# Side-chain swaps in an antibody against TnpV

The target was a TnpV protein from Lachnospiraceae, and the sequence used may represent just one domain. Its binding site was mostly helical, with greasy methionine, leucine and isoleucine side chains set among charged residues and glutamines.

Target sequence: MEYEEREGLWFGVVEEEKNNQASLNQLTKYGNLAMKYWEEEKPVELQQLLVDGIMVETMLKIQERAEQMMEQLQEQMMKEKPIKNPSDTMEAYRHRQRIHDQAEEIVLQEIVYN

The binder was an antibody Fv, a pair of heavy-chain and light-chain variable domains, numbered here sequentially along each chain.

Starting design: VH: QVQLVQSGAEVKKPGSSVKVSCKASGGTIQLIAISWVRQAPGQGLEWMGWIWPLLGKTNYAQKFQGRVIITADESSNTAYMELNSLKSEDTAVYYCAKNTLYFEESSKKIVPDPLTIWGQGTMVTVSS VL: DIVLTQTPLSLPVSLGDQASISCRSSQSLVDSDGDTYLHWYLQKPGQSPKLLIYKASNRQSGVPDRFSGSGSGTDFTLKISRVEAEDLGVYFCSQSIPYTPFTFGAGTKLELK

The predicted pose of the binder on its target:
């Protein structure tokens, strides 16, 4: 219970998954968001992944797909709406941030919170 | 949750055009892909095309290429489907629906996939 | 275009029966990544279609577990373990193979005997 309230996860139980190739330390932003989403919205499905010893591996796959989609979205959005004046460093920064934020909204909806 | 609300029923003469609207709420039309699907009375579903406004992409079924124009307007948060040179066989209910967006790992491409949220449909009747 | 053939076109049942609906594709719906681009929709009378199963076997959020999808390649099956009144309507399979037009099966009407 205290694990779930404080972090919403059973990190101590899952640190050493079956095949040793997956570790909680490999999870970053999207992997951790996916894990939190499953705990809150898909707890039965998450428990099955824990029993099967593939929970961390599953979250790492979601994370990798999210990061790859983020990269591809931002690349394609920049091609569609290129920076008009690269020497205006503040406008270039704001443009990249807008692209990042829009791509992230898509990736969260389509991959991470799914 | 995104919701899609379509314009009302229309009665049209052969040879004219119809433009059906699909307004999004609870989401931003610019960030989603929208398909148009029709259903003739008592018949199955027929995909017409999709638009992904963020990337300026459209794709039309070959059957409708040259007759259908799918657009989106970010300021009104609305997608449109215009079908030209109407015939009696175009009599159908026209649906807009939100595609999921799927990342295809081998090609590194993002493609539209199943239709998760559907508008209520717009009946278009073409009769002389 | 990829042709999807559904059988049966009409499936009369009693409530509580198991139901099984077949969808056959004119070509494989599995790509080189192993992804399967076959989906199932239900259209209840007077309503818009609603996604039930995506990628052959995944239930959409809110879909009861009495619905299950299976199959690979060209042959796919939707099963309902115990038919309820709210399950009546027309079931469509659909394919979304990238870079090709989306297509639908002709539909299977699930109706009371």
């Amino acid at each position: 219970m205290e694990y779930e309230e404080r972090e919403g996860l059973w990190f101590g139980v899952v640190e050493e998954e079956k095949n040793n190739q997956a570790s909680l330390n490999q999870l970053t932003k999207y992997g951790n968001l996916a894990m939190k989403y499953w705990e809150e919205e898909k707890p039965v499905e998450l428990q099955q992944l824990l029993v099967d010893g593939i929970m961390v591996e599953t979250m790492l796959k979601i994370q990798e797909r999210a990061e790859q989609m983020m990269e591809q979205l931002q690349e394609q959005m920049m091609k569609e709406k290129p920076i008009k004046n690269p020497s205006d460093t503040m406008e270039a920064y704001r443009h990249r941030q807008r692209i990042h934020d829009q791509a992230e909204e898509i990736v969260l909806q389509e991959i991470v919170y799914n | 949750q995104v919701q899609l609300v379509q314009s009302g029923a229309e009665v049209k003469k052969p040879g004219s055009s119809v433009k059906v609207s699909c307004k999004a709420s609870g989401g931003t039309i610019q960030l989603i892909a929208i398909s148009w699907v029709r259903q003739a009375p008592g018949q199955g579903l027929e995909w017409m095309g999709w638009i992904w406004p963020l990337l300026g992409k459209t794709n039309y079924a070959q059957k409708f290429q040259g007759r259908v124009i799918i657009t989106a307007d970010e300021s009104s948060n609305t997608a449109y489907m215009e079908l030209n040179s109407l015939k009696s066989e175009d009599t159908a209910v026209y649906y807009c629906a939100k595609n999921t967006l799927y990342f295809e790992e081998s090609s590194k491409k993002i493609v539209p996939d199943p239709l998760t949220i559907w508008g209520q449909g717009t009946m278009v009747t073409v009769s002389s | 275009d990829i042709v999807l053939t559904q059988t049966p076109l009409s499936l009369p049942v009693s409530l509580g029966d198991q139901a099984s609906i077949s969808c056959r594709s004119s070509q494989s719906l599995v790509d080189s990544d192993g992804d399967t681009y076959l989906h199932w929709y239900l259209q209840k009378p007077g309503q818009s279609p609603k996604l039930l199963i995506y990628k052959a076997s995944n239930r959409q959020s809110g879909v009861p577990d009495r619905f299950s999808g299976s199959g690979s390649g060209t042959d796919f099956t939707l099963k309902i373990s115990r038919v309820e009144a709210e399950d009546l309507g027309v079931y469509f399979c659909s394919q979304s193979i990238p870079y090709t037009p989306f297509t639908f099966g002709a539909g299977t009407k699930l109706e009371l005997k």

All structures and changes in binding were computed, and none was confirmed by measurement. Each variant was built on, and compared with, the best design so far, called the incumbent.

At the start, heavy-chain Leu31 in CDR-H1 lay against target Gln102, Glu105 and Ile106, while CDR-H2 covered target Leu73, Gln76 and Met77. CDR-H3 ran along the target helix from Arg65 to Leu73 and also reached target Glu110, which formed a salt bridge with heavy-chain Lys98.

## Heavy-chain G56M

The predicted effect of G56M on target engagement was a large reduction. In CDR-H2, glycine and methionine alike only grazed target Glu80, so the contacts did not explain the loss. Glycine allows backbone angles that other residues resist, and the loop may have needed that freedom.

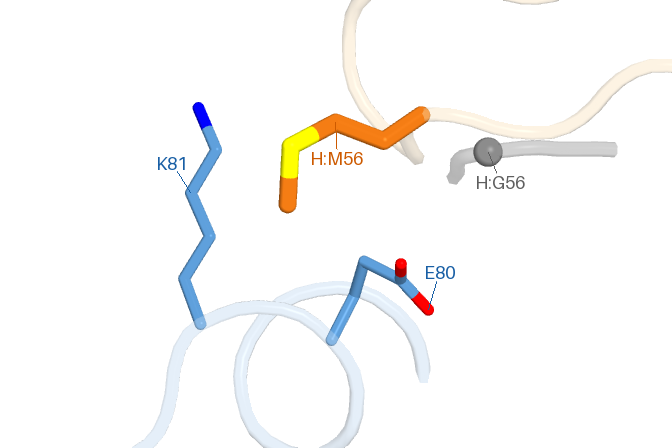
Heavy-chain G56M near target Glu80 and Lys81, with the old side chain gray, the new one orange and target residues blue. Here and below, any dashes link polar atoms that lie close in one sampled model; some don't hold up in repeat predictions, and the text doesn't count them.

## Heavy-chain L101F

Given L101F, the binder was expected to bind worse. Leu101 in CDR-H3 had rested against target Glu110 and hydrogen-bonded to it through the backbone. Phenylalanine touched target Met69 and Ile106 as well as Glu110, but lost that bond. The bulkier ring may have displaced the backbone, at a cost the extra packing could not repay.

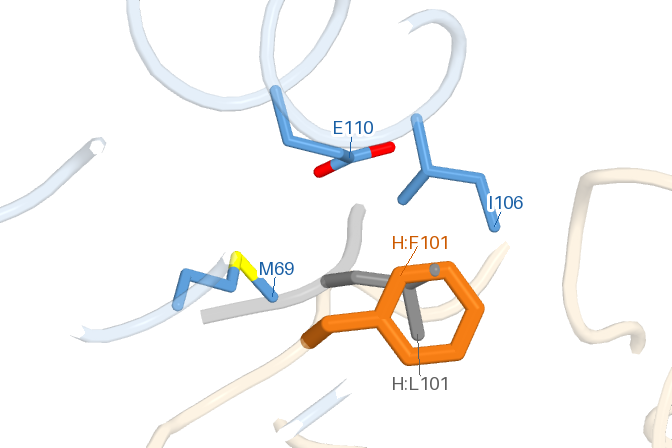
Heavy-chain L101F with target Met69, Ile106 and Glu110.

## Heavy-chain L54V and T100S

In this model, L54V with T100S left the binder better at binding. Valine preserved the CDR-H2 contact with target Met77, and serine in CDR-H3, like threonine, only brushed target Glu110. Nearby, heavy-chain Leu101 gained packing against target Met69. Two smaller side chains may have let the loops settle closer, though neither swap was tested alone. This variant became the incumbent.

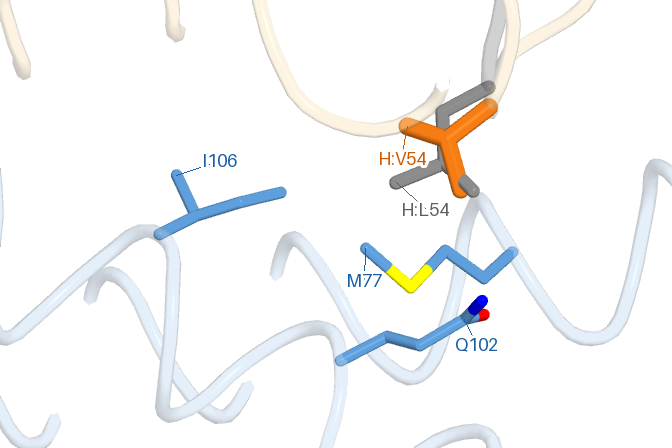
Heavy-chain L54V with target Met77, Gln102 and Ile106.

## Heavy-chain L31F

The computed interface with L31F was far poorer than the incumbent's. Leucine had fitted against target Gln102, Glu105 and Ile106, whereas the phenylalanine variant could not be placed reliably on the target. Without a trustworthy structure, the cause remained open.

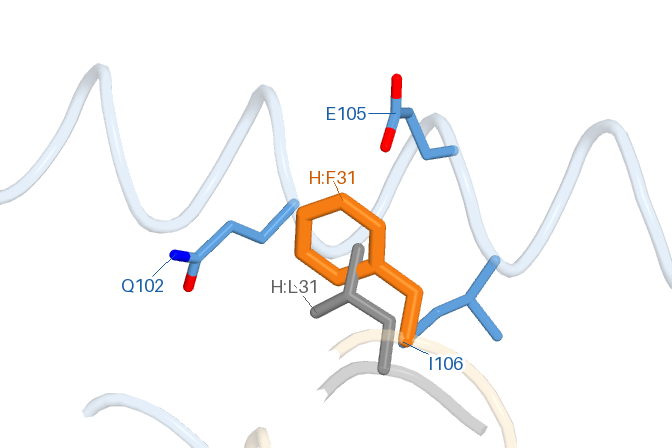
Heavy-chain L31F with target Gln102, Glu105 and Ile106.

## Heavy-chain K57Q, E105L and P112L

The prediction placed K57Q, E105L and P112L together above the incumbent. Glutamine in CDR-H2 kept lysine's hydrogen bond to target Gln76. In CDR-H3, Leu105 gave up glutamate's salt bridge to target Arg65 but packed against both that residue and target Glu64. Position 112 made no lasting contact either way. Heavy-chain Tyr102 gained packing and a hydrogen bond with target Arg65, and heavy-chain Trp52 reached target Ile106.

Exposed salt bridges often contribute little, and charged side chains have carbon stems that leucine can cover. That may explain the gain, but no swap was isolated. All three were carried forward.

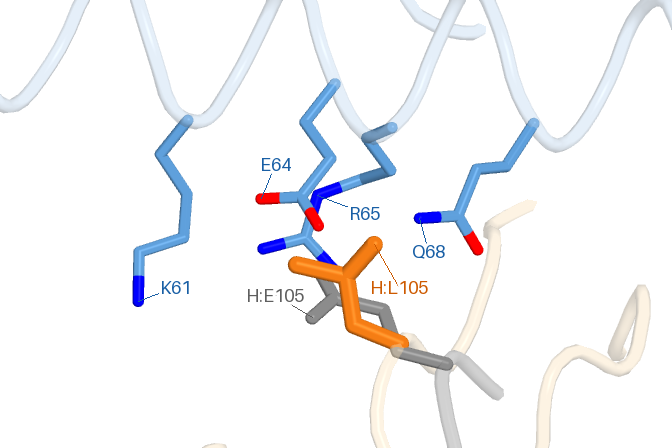
Heavy-chain E105L with target Lys61, Glu64, Arg65 and Gln68.

## Heavy-chain L31V and F103L, light-chain Y54R

Modelled engagement fell with L31V, F103L and Y54R. Val31 retained leucine's partners, but Leu103 in CDR-H3 lost phenylalanine's packing and backbone hydrogen bond with target Arg65, keeping target Gln68, Met69 and Gln72. The light-chain framework swap removed a faint contact with target Asn114.

Heavy-chain Thr28 gained hydrogen bonds to target Glu105. However, heavy-chain Trp52, Leu101 and Tyr102 lost, respectively, packing on target Ile106, packing on target Met69 and the bond to target Arg65. This broad loosening plausibly caused the decline, without singling out one swap.

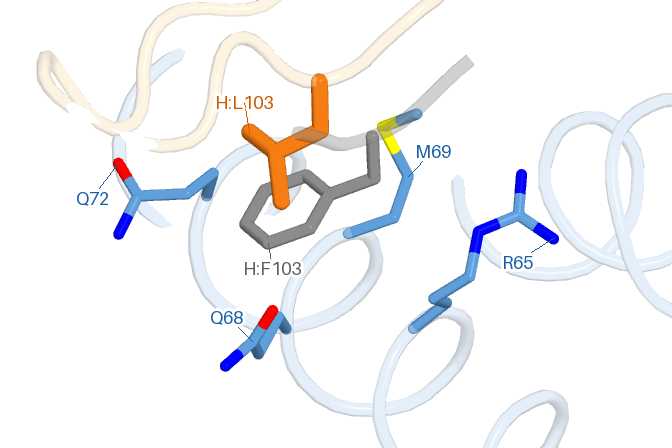
Heavy-chain F103L with target Arg65, Gln68, Met69 and Gln72.

## Heavy-chain Y102G and V111I

With Y102G and V111I in CDR-H3, the binder was expected to bind about as before. Glycine traded tyrosine's hydrogen bond and packing with target Arg65 for glancing contacts with target Arg65, Met69 and Ile111. Heavy-chain position 111 stayed off the interface. Heavy-chain Phe103 also lost its hold on target Arg65, and light-chain Lys55 came close to that like charge. The contacts did not explain why these losses cost so little. The incumbent stayed.

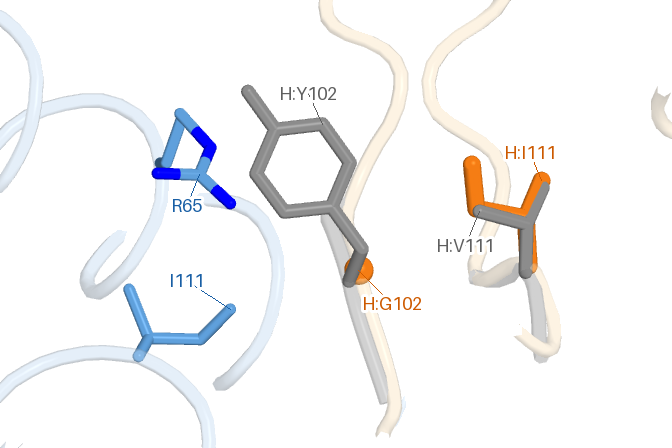
Heavy-chain Y102G and V111I with target Arg65 and Ile111.

## Heavy-chain E104H

In this model, E104H left binding neither better nor worse, and it was not kept. Neither side chain at this CDR-H3 position touched the target consistently, which probably explains why removing the negative charge mattered little.

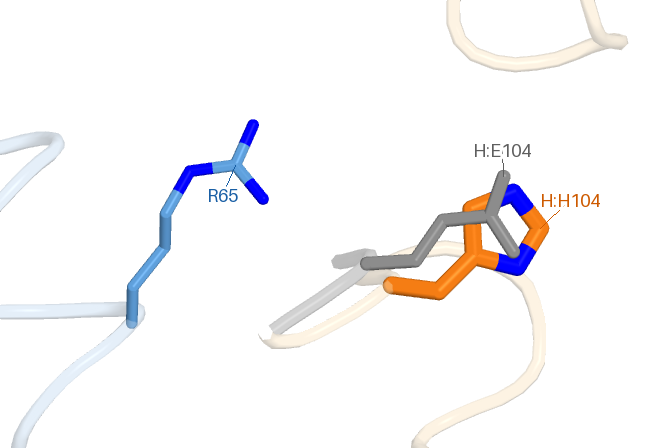
Heavy-chain E104H near target Arg65.

## Heavy-chain Y102G and F103P

The predicted interface with Y102G and F103P was far worse than the incumbent's. Both positions now only skimmed target Arg65, and the phenylalanine's packing along target Gln68, Met69 and Gln72 vanished. Heavy-chain Leu105 lost target Glu64, and heavy-chain Lys108 lost its hydrogen bond to target Gln68. Y102G had been tolerated alongside V111I, so removing both neighboring rings, with proline also restricting the backbone, may have been too much for the loop.

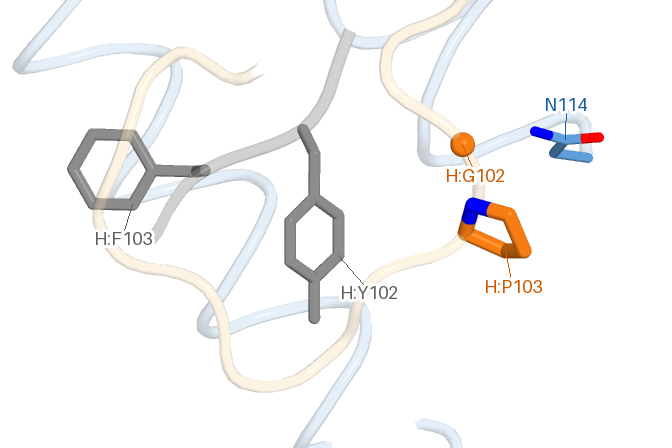
Heavy-chain F103P and Y102G with target Asn114, the old binder laid onto the new pose.

## Heavy-chain K98Y and F103V

The calculation put K98Y with F103V far below the incumbent. No dependable bound structure emerged. Tyrosine could not reproduce Lys98's salt bridge to target Glu110, and valine lacked Phe103's reach along the target helix from Arg65 to Gln72. Either CDR-H3 change, or both, could have been responsible.

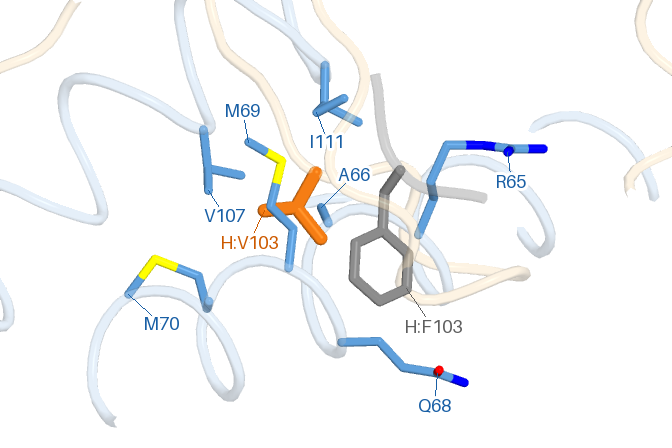
Heavy-chain F103V near target Arg65, Gln68, Met69 and Ile111, the variant laid onto the earlier design's pose.

## Heavy-chain W52F, F103P and L115M

Predicted engagement with W52F, F103P and L115M was comparable to the incumbent's, so none was adopted here. Phe52 in CDR-H2 kept tryptophan's contacts with target Leu73 and Ile106, while position 115 in CDR-H3 remained out of contact. Pro103 packed against target Arg65, Met69 and Ile111, but lacked phenylalanine's backbone hydrogen bond and its contacts with target Gln68 and Gln72. Heavy-chain Lys108 also released target Gln68. With heavy-chain Tyr102 present, proline seemed able to find another fit, although opposing effects could have cancelled.

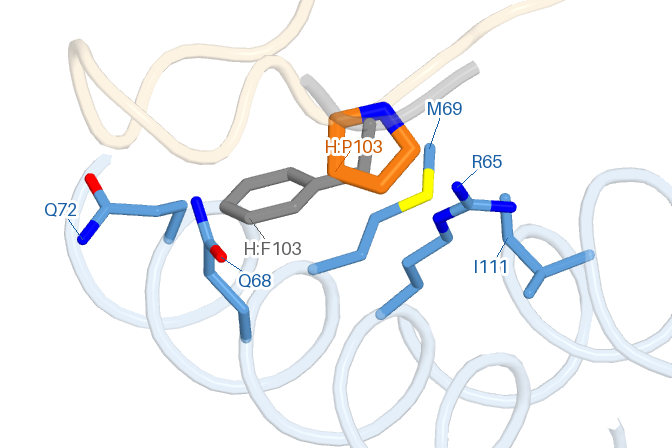
Heavy-chain F103P with target Arg65, Gln68, Met69, Gln72 and Ile111.

## Heavy-chain T116K

Given T116K, the binder was expected to bind much the same. At the base of CDR-H3, threonine had made no regular contact, and lysine just grazed target Asn114. Heavy-chain Lys108 exchanged its hydrogen bond to target Gln68 for a backbone one with target Gln72, which heavy-chain Ile110 no longer packed against. These shifts apparently balanced, and the incumbent stayed.

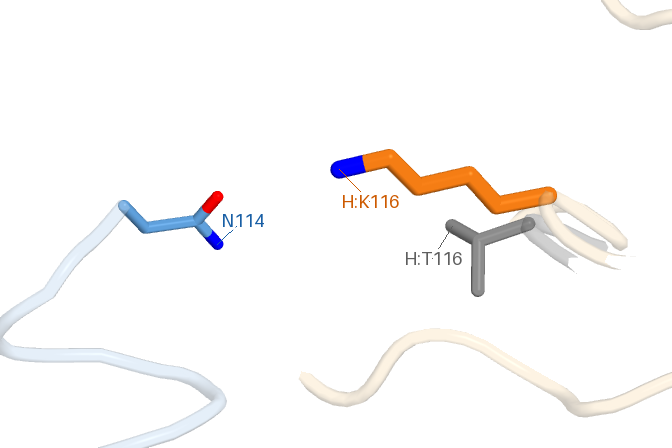
Heavy-chain T116K with target Asn114.

## Heavy-chain L31F on the updated incumbent

In this model, L31F now made little difference to binding and was not retained. Phenylalanine packed against target Gln102 and Ile106 but missed leucine's contact with target Glu105. The earlier severe loss therefore did not mean that a ring could never fit. The intervening swaps may have steadied the complex, or the first prediction may have been unreliable.

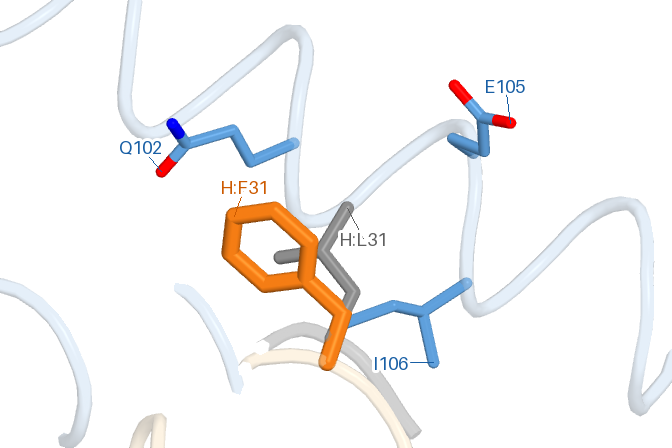
Heavy-chain L31F with target Gln102, Glu105 and Ile106.

## Heavy-chain T28I, F103P and K108R

The modelled interface with T28I, F103P and K108R was worse than the incumbent's, and the binder shifted on the target. Ile28 in CDR-H1 brushed target Glu105, where threonine had made no firm contact. Pro103 again met target Arg65, Met69 and Ile111 without phenylalanine's backbone bond. Arg108 in CDR-H3 replaced lysine's bond to target Gln68 with a salt bridge to target Glu71 and a backbone bond with target Gln72.

Heavy-chain Glu104 and Leu105 picked up target Gln68, but heavy-chain Trp52 lost target Ile106. The new polar contacts may not have compensated for the disturbed packing, though no single swap could be blamed.

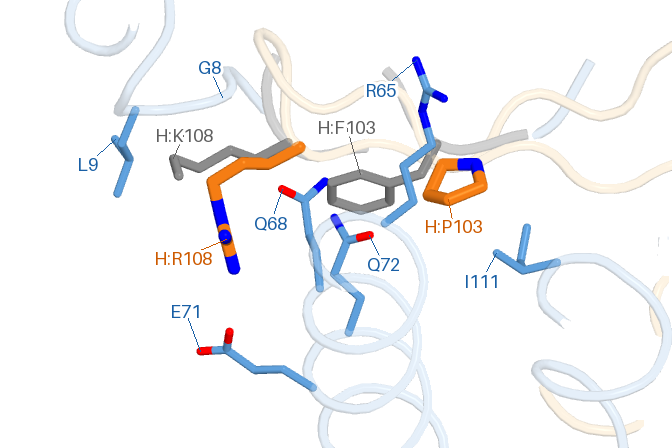
Heavy-chain F103P and K108R near target Arg65, Gln68, Glu71, Gln72 and Ile111, the old binder laid onto the new pose.

## Heavy-chain W52F

The prediction placed W52F alone above the incumbent, and it was carried forward. Both rings packed against target Leu73 and Ile106, so the contacts did not account for the gain. The smaller, wholly nonpolar ring may have suited this greasy patch better. The result also suggested that F103P, L115M or both had masked its benefit earlier.

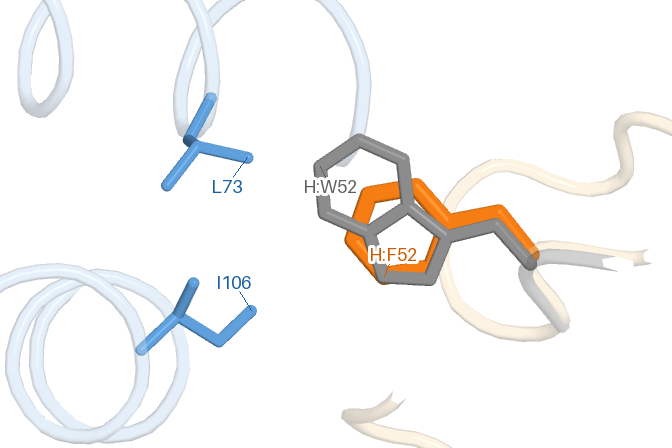
Heavy-chain W52F with target Leu73 and Ile106.

## Heavy-chain L101I and Y102F

Computed engagement with L101I and Y102F was about equal to the incumbent's, so neither was kept. Unlike the earlier phenylalanine, Ile101 preserved the backbone bond to target Glu110, along with packing on it and target Met69. Phe102 still lay against target Arg65 but had no hydroxyl to bond with it, and heavy-chain Ile110 lost target Met69. Tyrosine's hydrogen bond thus appeared dispensable in this combination.

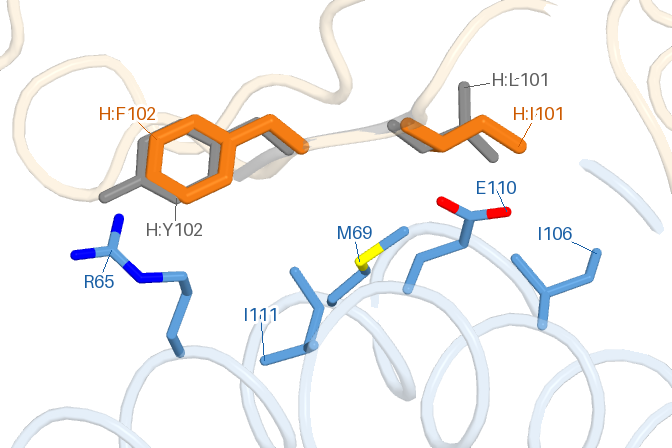
Heavy-chain L101I and Y102F with target Arg65, Met69, Ile106, Glu110 and Ile111.

## The overall best design

The best design carried heavy-chain W52F, L54V, K57Q, T100S, E105L and P112L. It was predicted to bind far better than the start, with a confidently modelled interface.

Final design: VH: QVQLVQSGAEVKKPGSSVKVSCKASGGTIQLIAISWVRQAPGQGLEWMGWIFPVLGQTNYAQKFQGRVIITADESSNTAYMELNSLKSEDTAVYYCAKNSLYFELSSKKIVLDPLTIWGQGTMVTVSS VL: DIVLTQTPLSLPVSLGDQASISCRSSQSLVDSDGDTYLHWYLQKPGQSPKLLIYKASNRQSGVPDRFSGSGSGTDFTLKISRVEAEDLGVYFCSQSIPYTPFTFGAGTKLELK

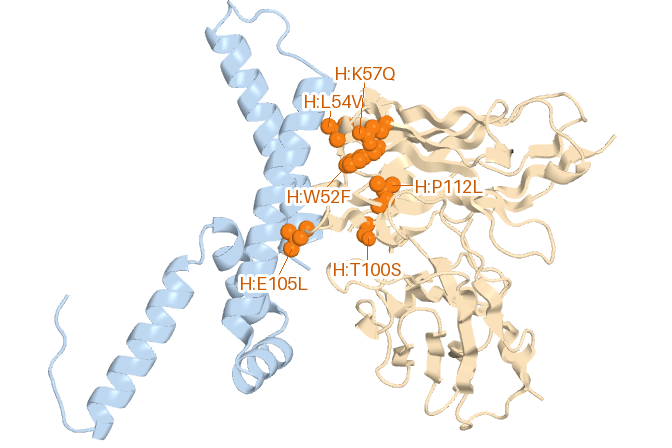
The whole final complex, with the target pale blue, the binder pale orange and side chains that differ from the start as orange spheres.

## What this target wants from a binder

The predictions favored moderately sized hydrophobic side chains over target Met69, Leu73, Met77 and Ile106. Heavy-chain Phe52 outperformed tryptophan, with Val54, Leu55 and Ile110 completing the cover. Heavy-chain position 101 suited leucine or isoleucine, which kept the backbone bond to target Glu110, and nothing tried at heavy-chain position 31 improved on leucine.

Around target Arg65, the favored arrangement was heavy-chain Phe103 lying along the helix, a ring at 102 and leucine at 105, with light-chain Asp35 supplying a salt bridge. Heavy-chain Lys98 paired with target Glu110 and Gln57 bonded to target Gln76, although neither was tested alone.

The predictions argued against methionine in place of heavy-chain Gly56, phenylalanine at heavy-chain 101, removing the rings at 102 and 103 together, and combining K98Y with F103V. No variant that replaced heavy-chain Phe103 came out ahead, and new polar contacts did not rescue variants whose packing was disturbed.